Side-chain swaps in a minibinder against ARL14

The target is ADP-ribosylation factor-like protein 14 (ARL14), a small GTPase. Its site combines a hydrophobic patch (F53, I77, L80), neighbouring helix residues K82, H83 and Y84, and a strand surface bearing R21, T57 and T65, with E59 at its edge.

Target sequence: MGGFLSTIHEALKSFYGLEARILMLGLDAAGKTTIVYRLKLNETVTTIPTIGFNVETVEPMKGVTFTVWDVGSQTKIRALWKHYFTNTDGLLFVVDSADPERFEESRSELEAIFENDEMRGVPLVVLANKQDLPGARSPSVLVEELGLRKLLGHEWHVQSCCATIGDGLVEGLEKLSEMIKQRRKTSQRW

The binder has 65 residues and meets the site with two helices.

Starting sequence: SREEERREIREELKLVKEVAARILERMAKLRKNRGDPKAQRLYSAHSDVYESMMAEIGELEEALQ

Predicted structure:
Amino acid sequence: MGGFLSTIHEALKSFYGLEARILMLGLDAAGKTTIVYRLKLNETVTTIPTIGFNVETVEPMKGVTFTVWDVGSQTKIRALWKHYFTNTDGLLFVVDSADPERFEESRSELEAIFENDEMRGVPLVVLANKQDLPGARSPSVLVEELGLRKLLGHEWHVQSCCATIGDGLVEGLEKLSEMIKQRRKTSQRW
Amino acid sequence: SREEERREIREELKLVKEVAARILERMAKLRKNRGDPKAQRLYSAHSDVYESMMAEIGELEEALQ
């Protein structure tokens, strides 16, 4: 009779011993709330309306904090993202892969994020969510549509995922932890 | 226009103050558990955000003068 590893244990194994601040951003309706639930970063997801604010910072593993910005539909709300850039070690950016009409909007937000000096060199994992839906675009399409090849000085990766069943989330977090560790090795060789 | 710019600054100021107040509220709850290392780390993360927001509030208030 075996026990089940929790989803959060599997997703966070690669962060063991790593002290890091992870920021999760993305447009409204990209599936961030579902991802938080699948990763158990927020034990209670309250649907009580909040006036333009629903951001949580949790520590699901010792030394590793996740800040999830769950309300980003209004442009004025996204202007507040910059206050979370200080000491951020990794960025998860969630995209609805089945909504190509908003890819340009996501690209614009990513460009604005990485224009900020506090995000210099920060690794990026794009969670290409909703891959189970008809019309979902592949990771290779997202690389081009989001302009990721133009993000000089930042390691990046696009991870296919389906948050409703949990596919791809562990792999995405594993890749982010690898990139954070690699960046620190480069910075510390002196 | 000058008036439109001032209206936009006031709207941004209201929003930043509202979010900063929520962060301060969370910091107060975390301070009640200051013997807990997890609470201390979360407090520090919230404090960094709060200080950044308070600095912007000061800049926005100055711009309205």

All structures and binding effects here come from computation, not measurement. Swaps are always in the binder, and each variant is compared with the parent sequence, the best design so far.

1. Problem: Binder L15 and V19 rest on the hydrophobic patch, V49 touches target H83 and Y84, and binder E56 engages target K82 and H83. True or false: L15->K, V19->I, V49->R and E56->Y would cost binding. Solution: True; predicted binding falls sharply. No reliable pose emerges, plausibly because two charges enter nonpolar contacts.

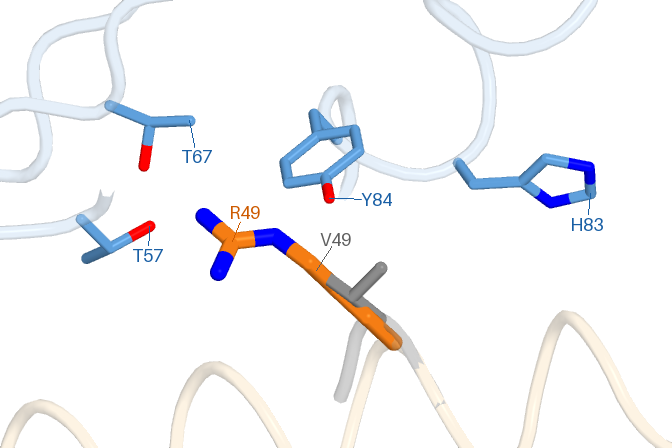
V49->R overlaid on the parent pose near target T57, H83 and Y84, with the old side chain gray, the new orange and target residues blue. Throughout, dashed lines are the polar contacts of just the one model drawn; the description keeps to bonds found in a majority of the models.

2. Problem: Binder K29 has no lasting contact, while M53 lies against target H83. Summarise the consequence of K29->E with M53->L. Solution: Greatly reduced predicted binding. Leucine still touches target H83, but binder E56 loses its hydrogen bond there and binder L15 leaves target I77. Flexible methionine may seat the helix better.

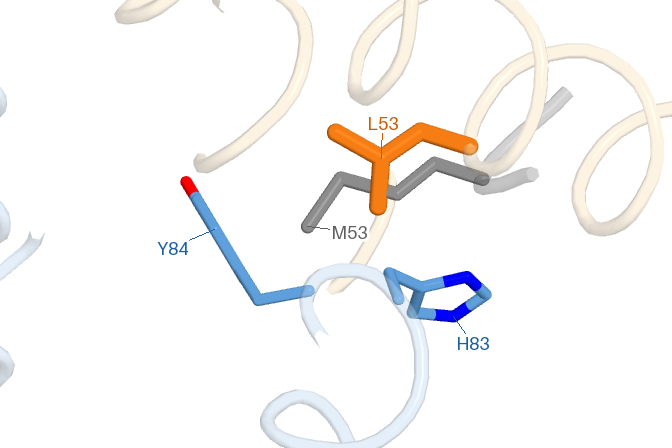
M53->L beside target H83 and Y84.

3. Problem: Binder I23 grazes target Y84, and L42 covers target T57, V58 and E59. What would you expect from I23->V with L42->H? Solution: Probably weaker binding. Histidine hydrogen-bonds to target E59 but gives up T57 and V58, suggesting that a polar contact poorly replaces leucine's packing.

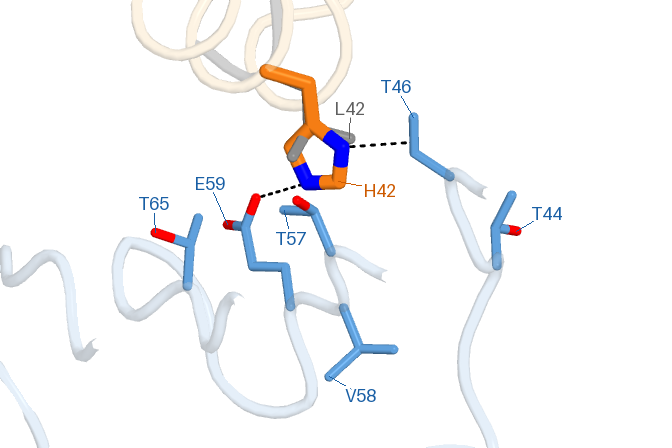
L42->H beside target T57, V58 and E59.

4. Problem: Binder V16 contacts target L80, and A45 just reaches target R21 and T57. Does the V16->T, A45->V variant bind better or worse? Solution: Better, as modelled, and it becomes the parent sequence. Threonine keeps the target L80 contact, while valine settles against target R21, T57 and T65, perhaps filling space alanine leaves empty. Binder E12 also gains a salt bridge to target K82. Neither swap is tested alone.

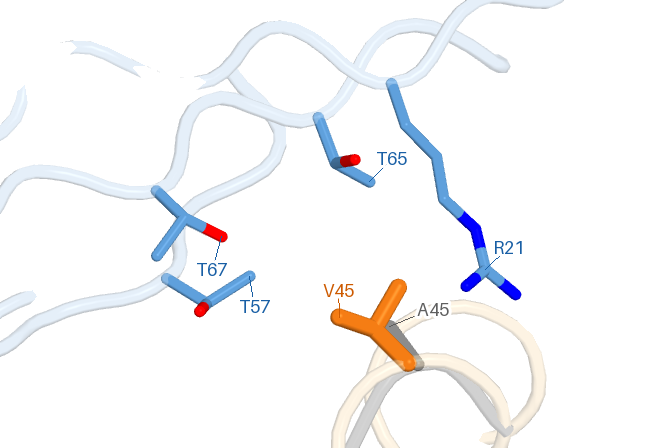
A45->V among target R21, T57 and T65.

5. Problem: On helix 2, binder K38 contacts target E59, L42 covers target T57 and V58, H46 skims target T57, and M53 meets target H83. True or false: K38->R, L42->I, H46->F and M53->T would cost binding. Solution: True; the predicted loss is large. The binder cannot be placed reliably, so contacts offer no explanation, though isoleucine and threonine generally suit helices less than the residues they replace.

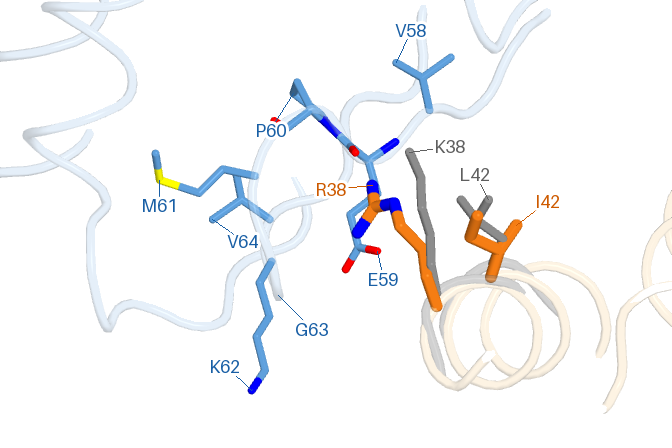
L42->I and K38->R overlaid on the parent pose near target V58, E59 and K62.

6. Problem: Binder V49 touches target Y84, and S52 hydrogen-bonds to target H83. Summarise the effect of V49->F with S52->A. Solution: Much reduced computed binding. Phenylalanine reaches target T67 as well as Y84, but alanine cannot keep the hydrogen bond, and binder S44 loses its bond to target R21. The bulky ring may displace its neighbours.

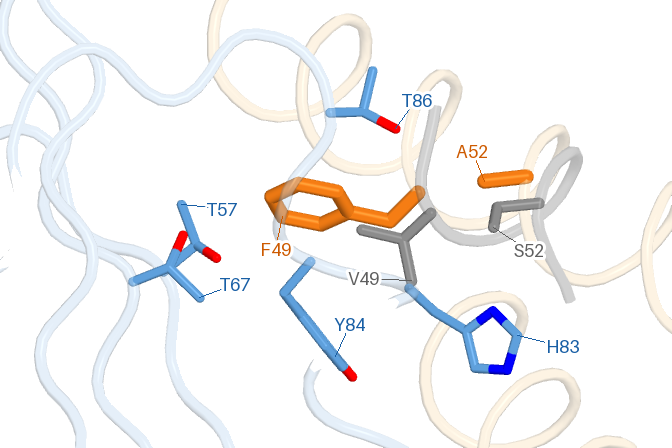
V49->F and S52->A near target T67, H83 and Y84.

7. Problem: Binder R41 forms a salt bridge with target E59, and L42 lies on target T57 and V58. What, if anything, should R41->H with L42->R do to binding? Solution: Weaken it, the prediction says. Both new residues touch target E59, and arginine bonds to the target T57 backbone, but this apparently fails to repay the lost salt bridge and leucine packing.

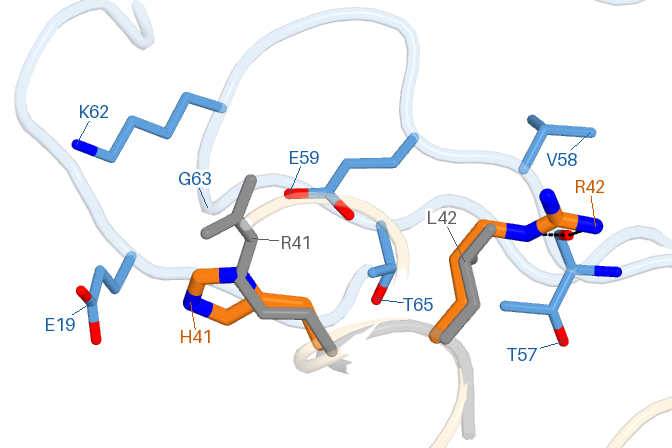
R41->H and L42->R near target T57, E59 and G63.

8. Problem: Binder E18, A55 and E62 make no lasting contacts, while binder E56 pairs with target K82 and hydrogen-bonds to target H83. Is binding better or worse with E18->F, A55->R, E56->N and E62->A? Solution: Predicted binding improves, making this the parent sequence. Asparagine keeps the target H83 bond without the salt bridge, and binder H46 regains target T57. The other new residues make no firm contact, so the cause is unclear; reduced negative charge may contribute.

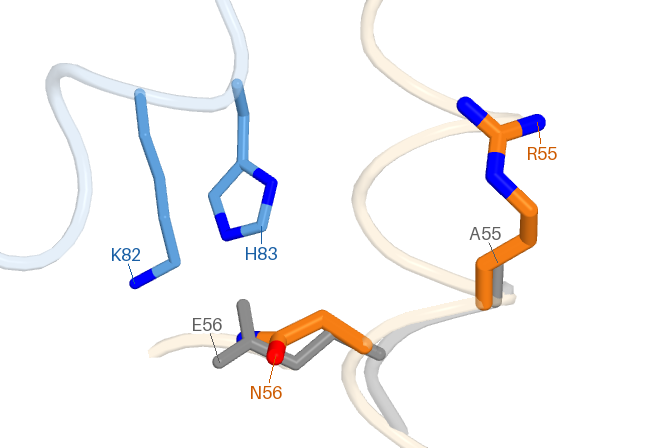
E56->N and A55->R near target K82 and H83.

9. Problem: Binder E12 pairs with target K82, L15 contacts target I77 and L80, and binder K38 and L42 span target T57 to E59. True or false: E12->Q, L15->F, K38->Y and L42->F would cost binding. Solution: True, and heavily so in the model. The binder shifts, bringing its F15 to target Y37 and K40 and its F42 to target D132 and I165. The three rings may be too bulky for the original fit.

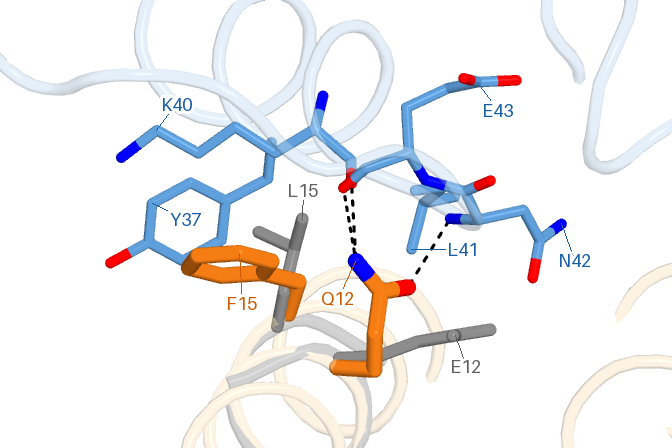
L15->F and E12->Q near target Y37, K40 and N42, with the old binder overlaid on the new pose.

10. Problem: Binder L42 sits on target T57 and V58, and M53 on target H83. Summarise the consequence of L42->N with M53->F. Solution: Sharply reduced predicted binding. Phenylalanine spreads across target L80, H83 and Y84, but binder V19 loses target L80, and asparagine hardly reaches the strand. Crowding at one position and lost packing at the other could both matter.

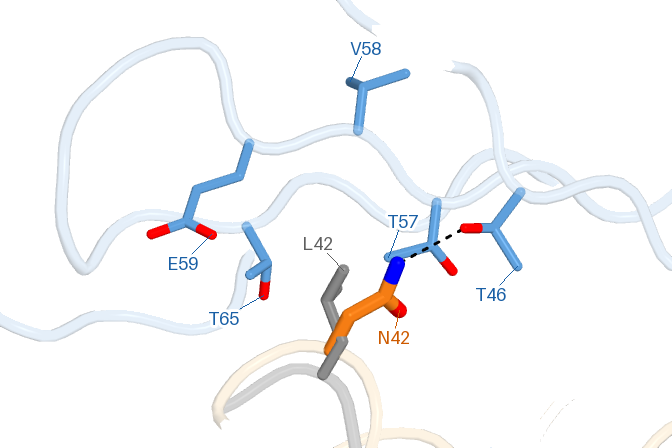
L42->N near target T46, T57 and V58.

11. Problem: Binder E11 has no stable partner, T16 brushes target L80 and H83, V19 contacts target F53 and L80, and R26 holds target E56 and the V55 backbone. What would you expect from E11->A, T16->V, V19->I and R26->Y? Solution: Probably weaker binding. Tyrosine turns to the target's P49 to I51 loop, while the other swaps leave their contacts unchanged. Helix 2 loses packing against target V58 and T65, which may explain the drop.

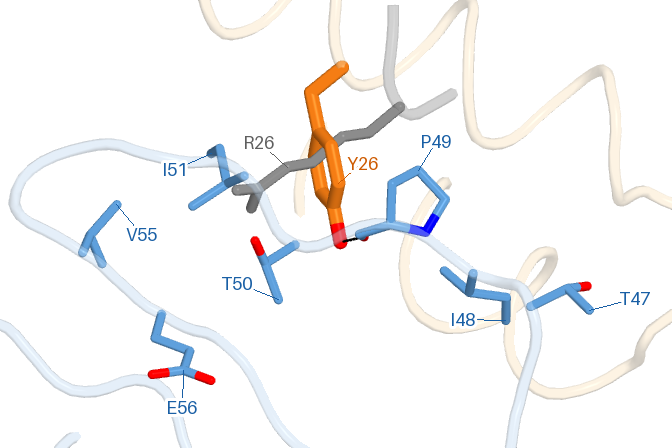
R26->Y near target P49, I51, V55 and E56.

12. Problem: Binder E25 lacks a regular contact, and its neighbour R26 engages target V55 and E56. Does the E25->A, R26->Q variant bind better or worse? Solution: Neither; predicted binding is about the same, and the parent sequence stays. Glutamine bonds to the target T47 backbone and touches target I48. Further helix 1 contacts along that stretch may offset the lost salt bridge.

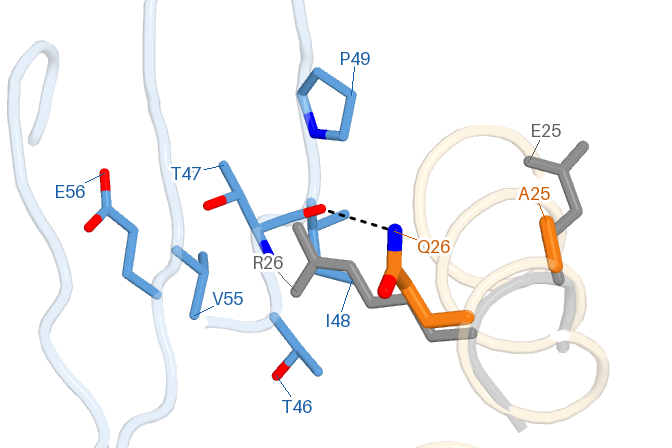
R26->Q and E25->A near target T47, I48 and E56.

13. Problem: Binder E12 and R41 form salt bridges with target K82 and E59 respectively, binder F18 has no firm contact, and M53 touches target H83. True or false: E12->Q, F18->A, R41->E and M53->L would cost binding. Solution: True; predicted binding is far weaker, with no dependable pose. Both charge pairs are removed, and the new glutamate probably repels target E59.

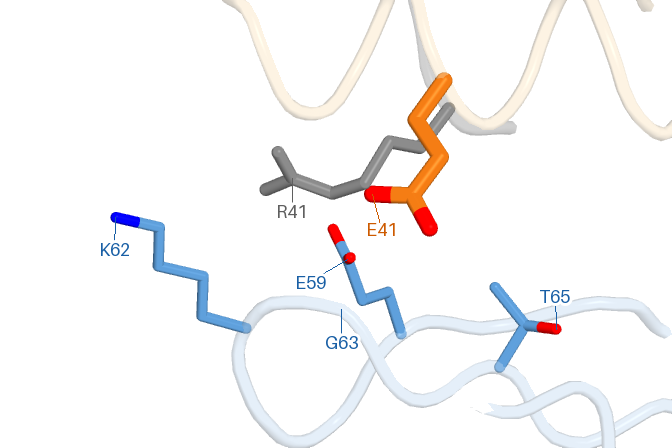
R41->E overlaid on the parent pose near target E59, K62 and G63.

14. Problem: Binder R22 and I23 graze target I51 and Y84 respectively, D48 engages target R21, T86 and N87, and N56 bonds to target H83. Summarise the effect of R22->N, I23->V, D48->G and N56->D. Solution: Reduced computed binding. The new aspartate trades the target H83 hydrogen bond for a salt bridge to target K82. Glycine drops every contact at its position and may also loosen the helix.

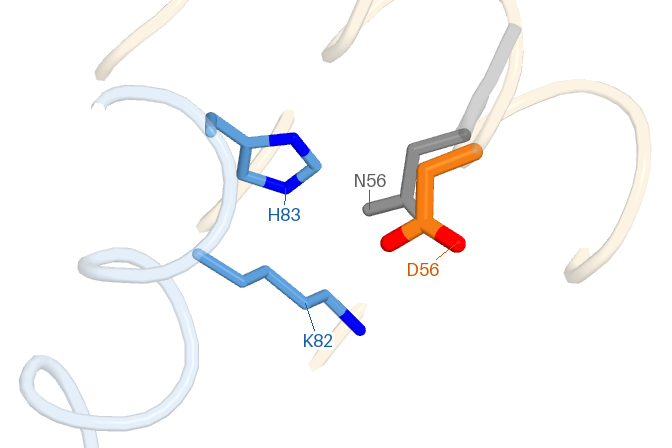
N56->D beside target K82 and H83.

15. Problem: Binder E11 and F18 lack stable contacts, V45 rests on target R21, T57 and T65, and D48 pairs with target R21. What should E11->N, F18->L, V45->L and D48->N do to binding? Solution: It is predicted to weaken. Binder L18 reaches target I51 and binder L45 keeps valine's partners, but binder N48 only brushes target R21 and N87, and binder L42 leaves the strand. Lost charge, added bulk or both may be responsible.

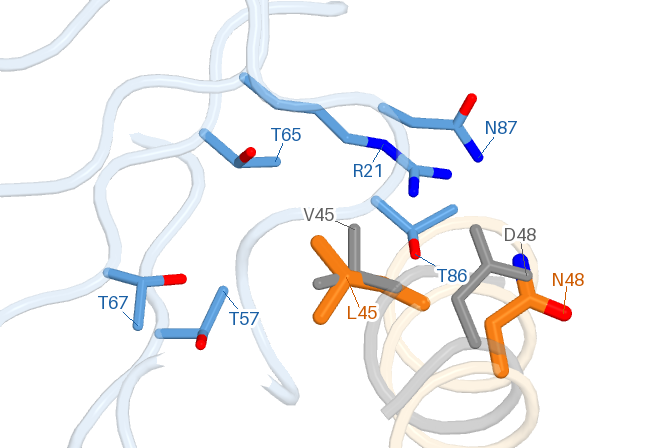
V45->L and D48->N near target R21, T57, T65 and N87.

The best design is variant 8, which carries V16->T, A45->V, E18->F, A55->R, E56->N and E62->A. It has a confidently modelled interface and is predicted to bind far better than the start.

Final sequence: SREEERREIREELKLTKFVAARILERMAKLRKNRGDPKAQRLYSVHSDVYESMMRNIGELEAALQ

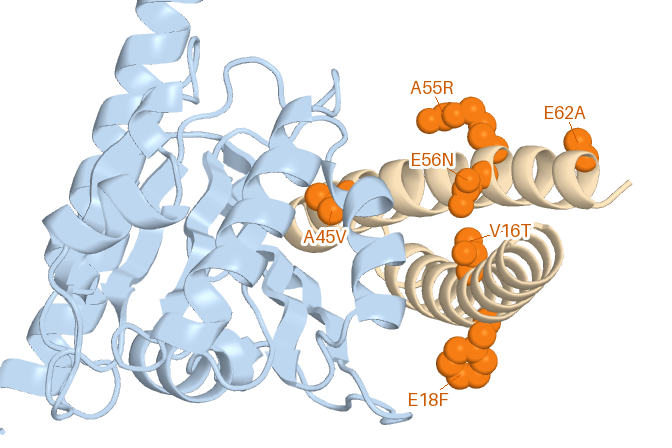
The final complex, with the target pale blue, the binder pale orange and side chains that differ from the start as orange spheres.

What does this target want? Because swaps come in groups, each preference is an inference. On binder helix 1, the predictions favor aliphatic L15 and V19 against the hydrophobic patch and acidic E12 opposite target K82, while position 26 tolerates glutamine. On helix 2, they favor R41 opposite target E59, L42 and V45 on the strands, and D48 paired with target R21. Around target H83 and Y84, they favor the binder's compact V49, flexible M53 and hydrogen-bonding S52 and N56. They argue against charges or aromatic rings at binder positions 15 and 49, against removing the charges at 41 and 48, and against replacing binder L42 or M53, since every variant that does so fares worse.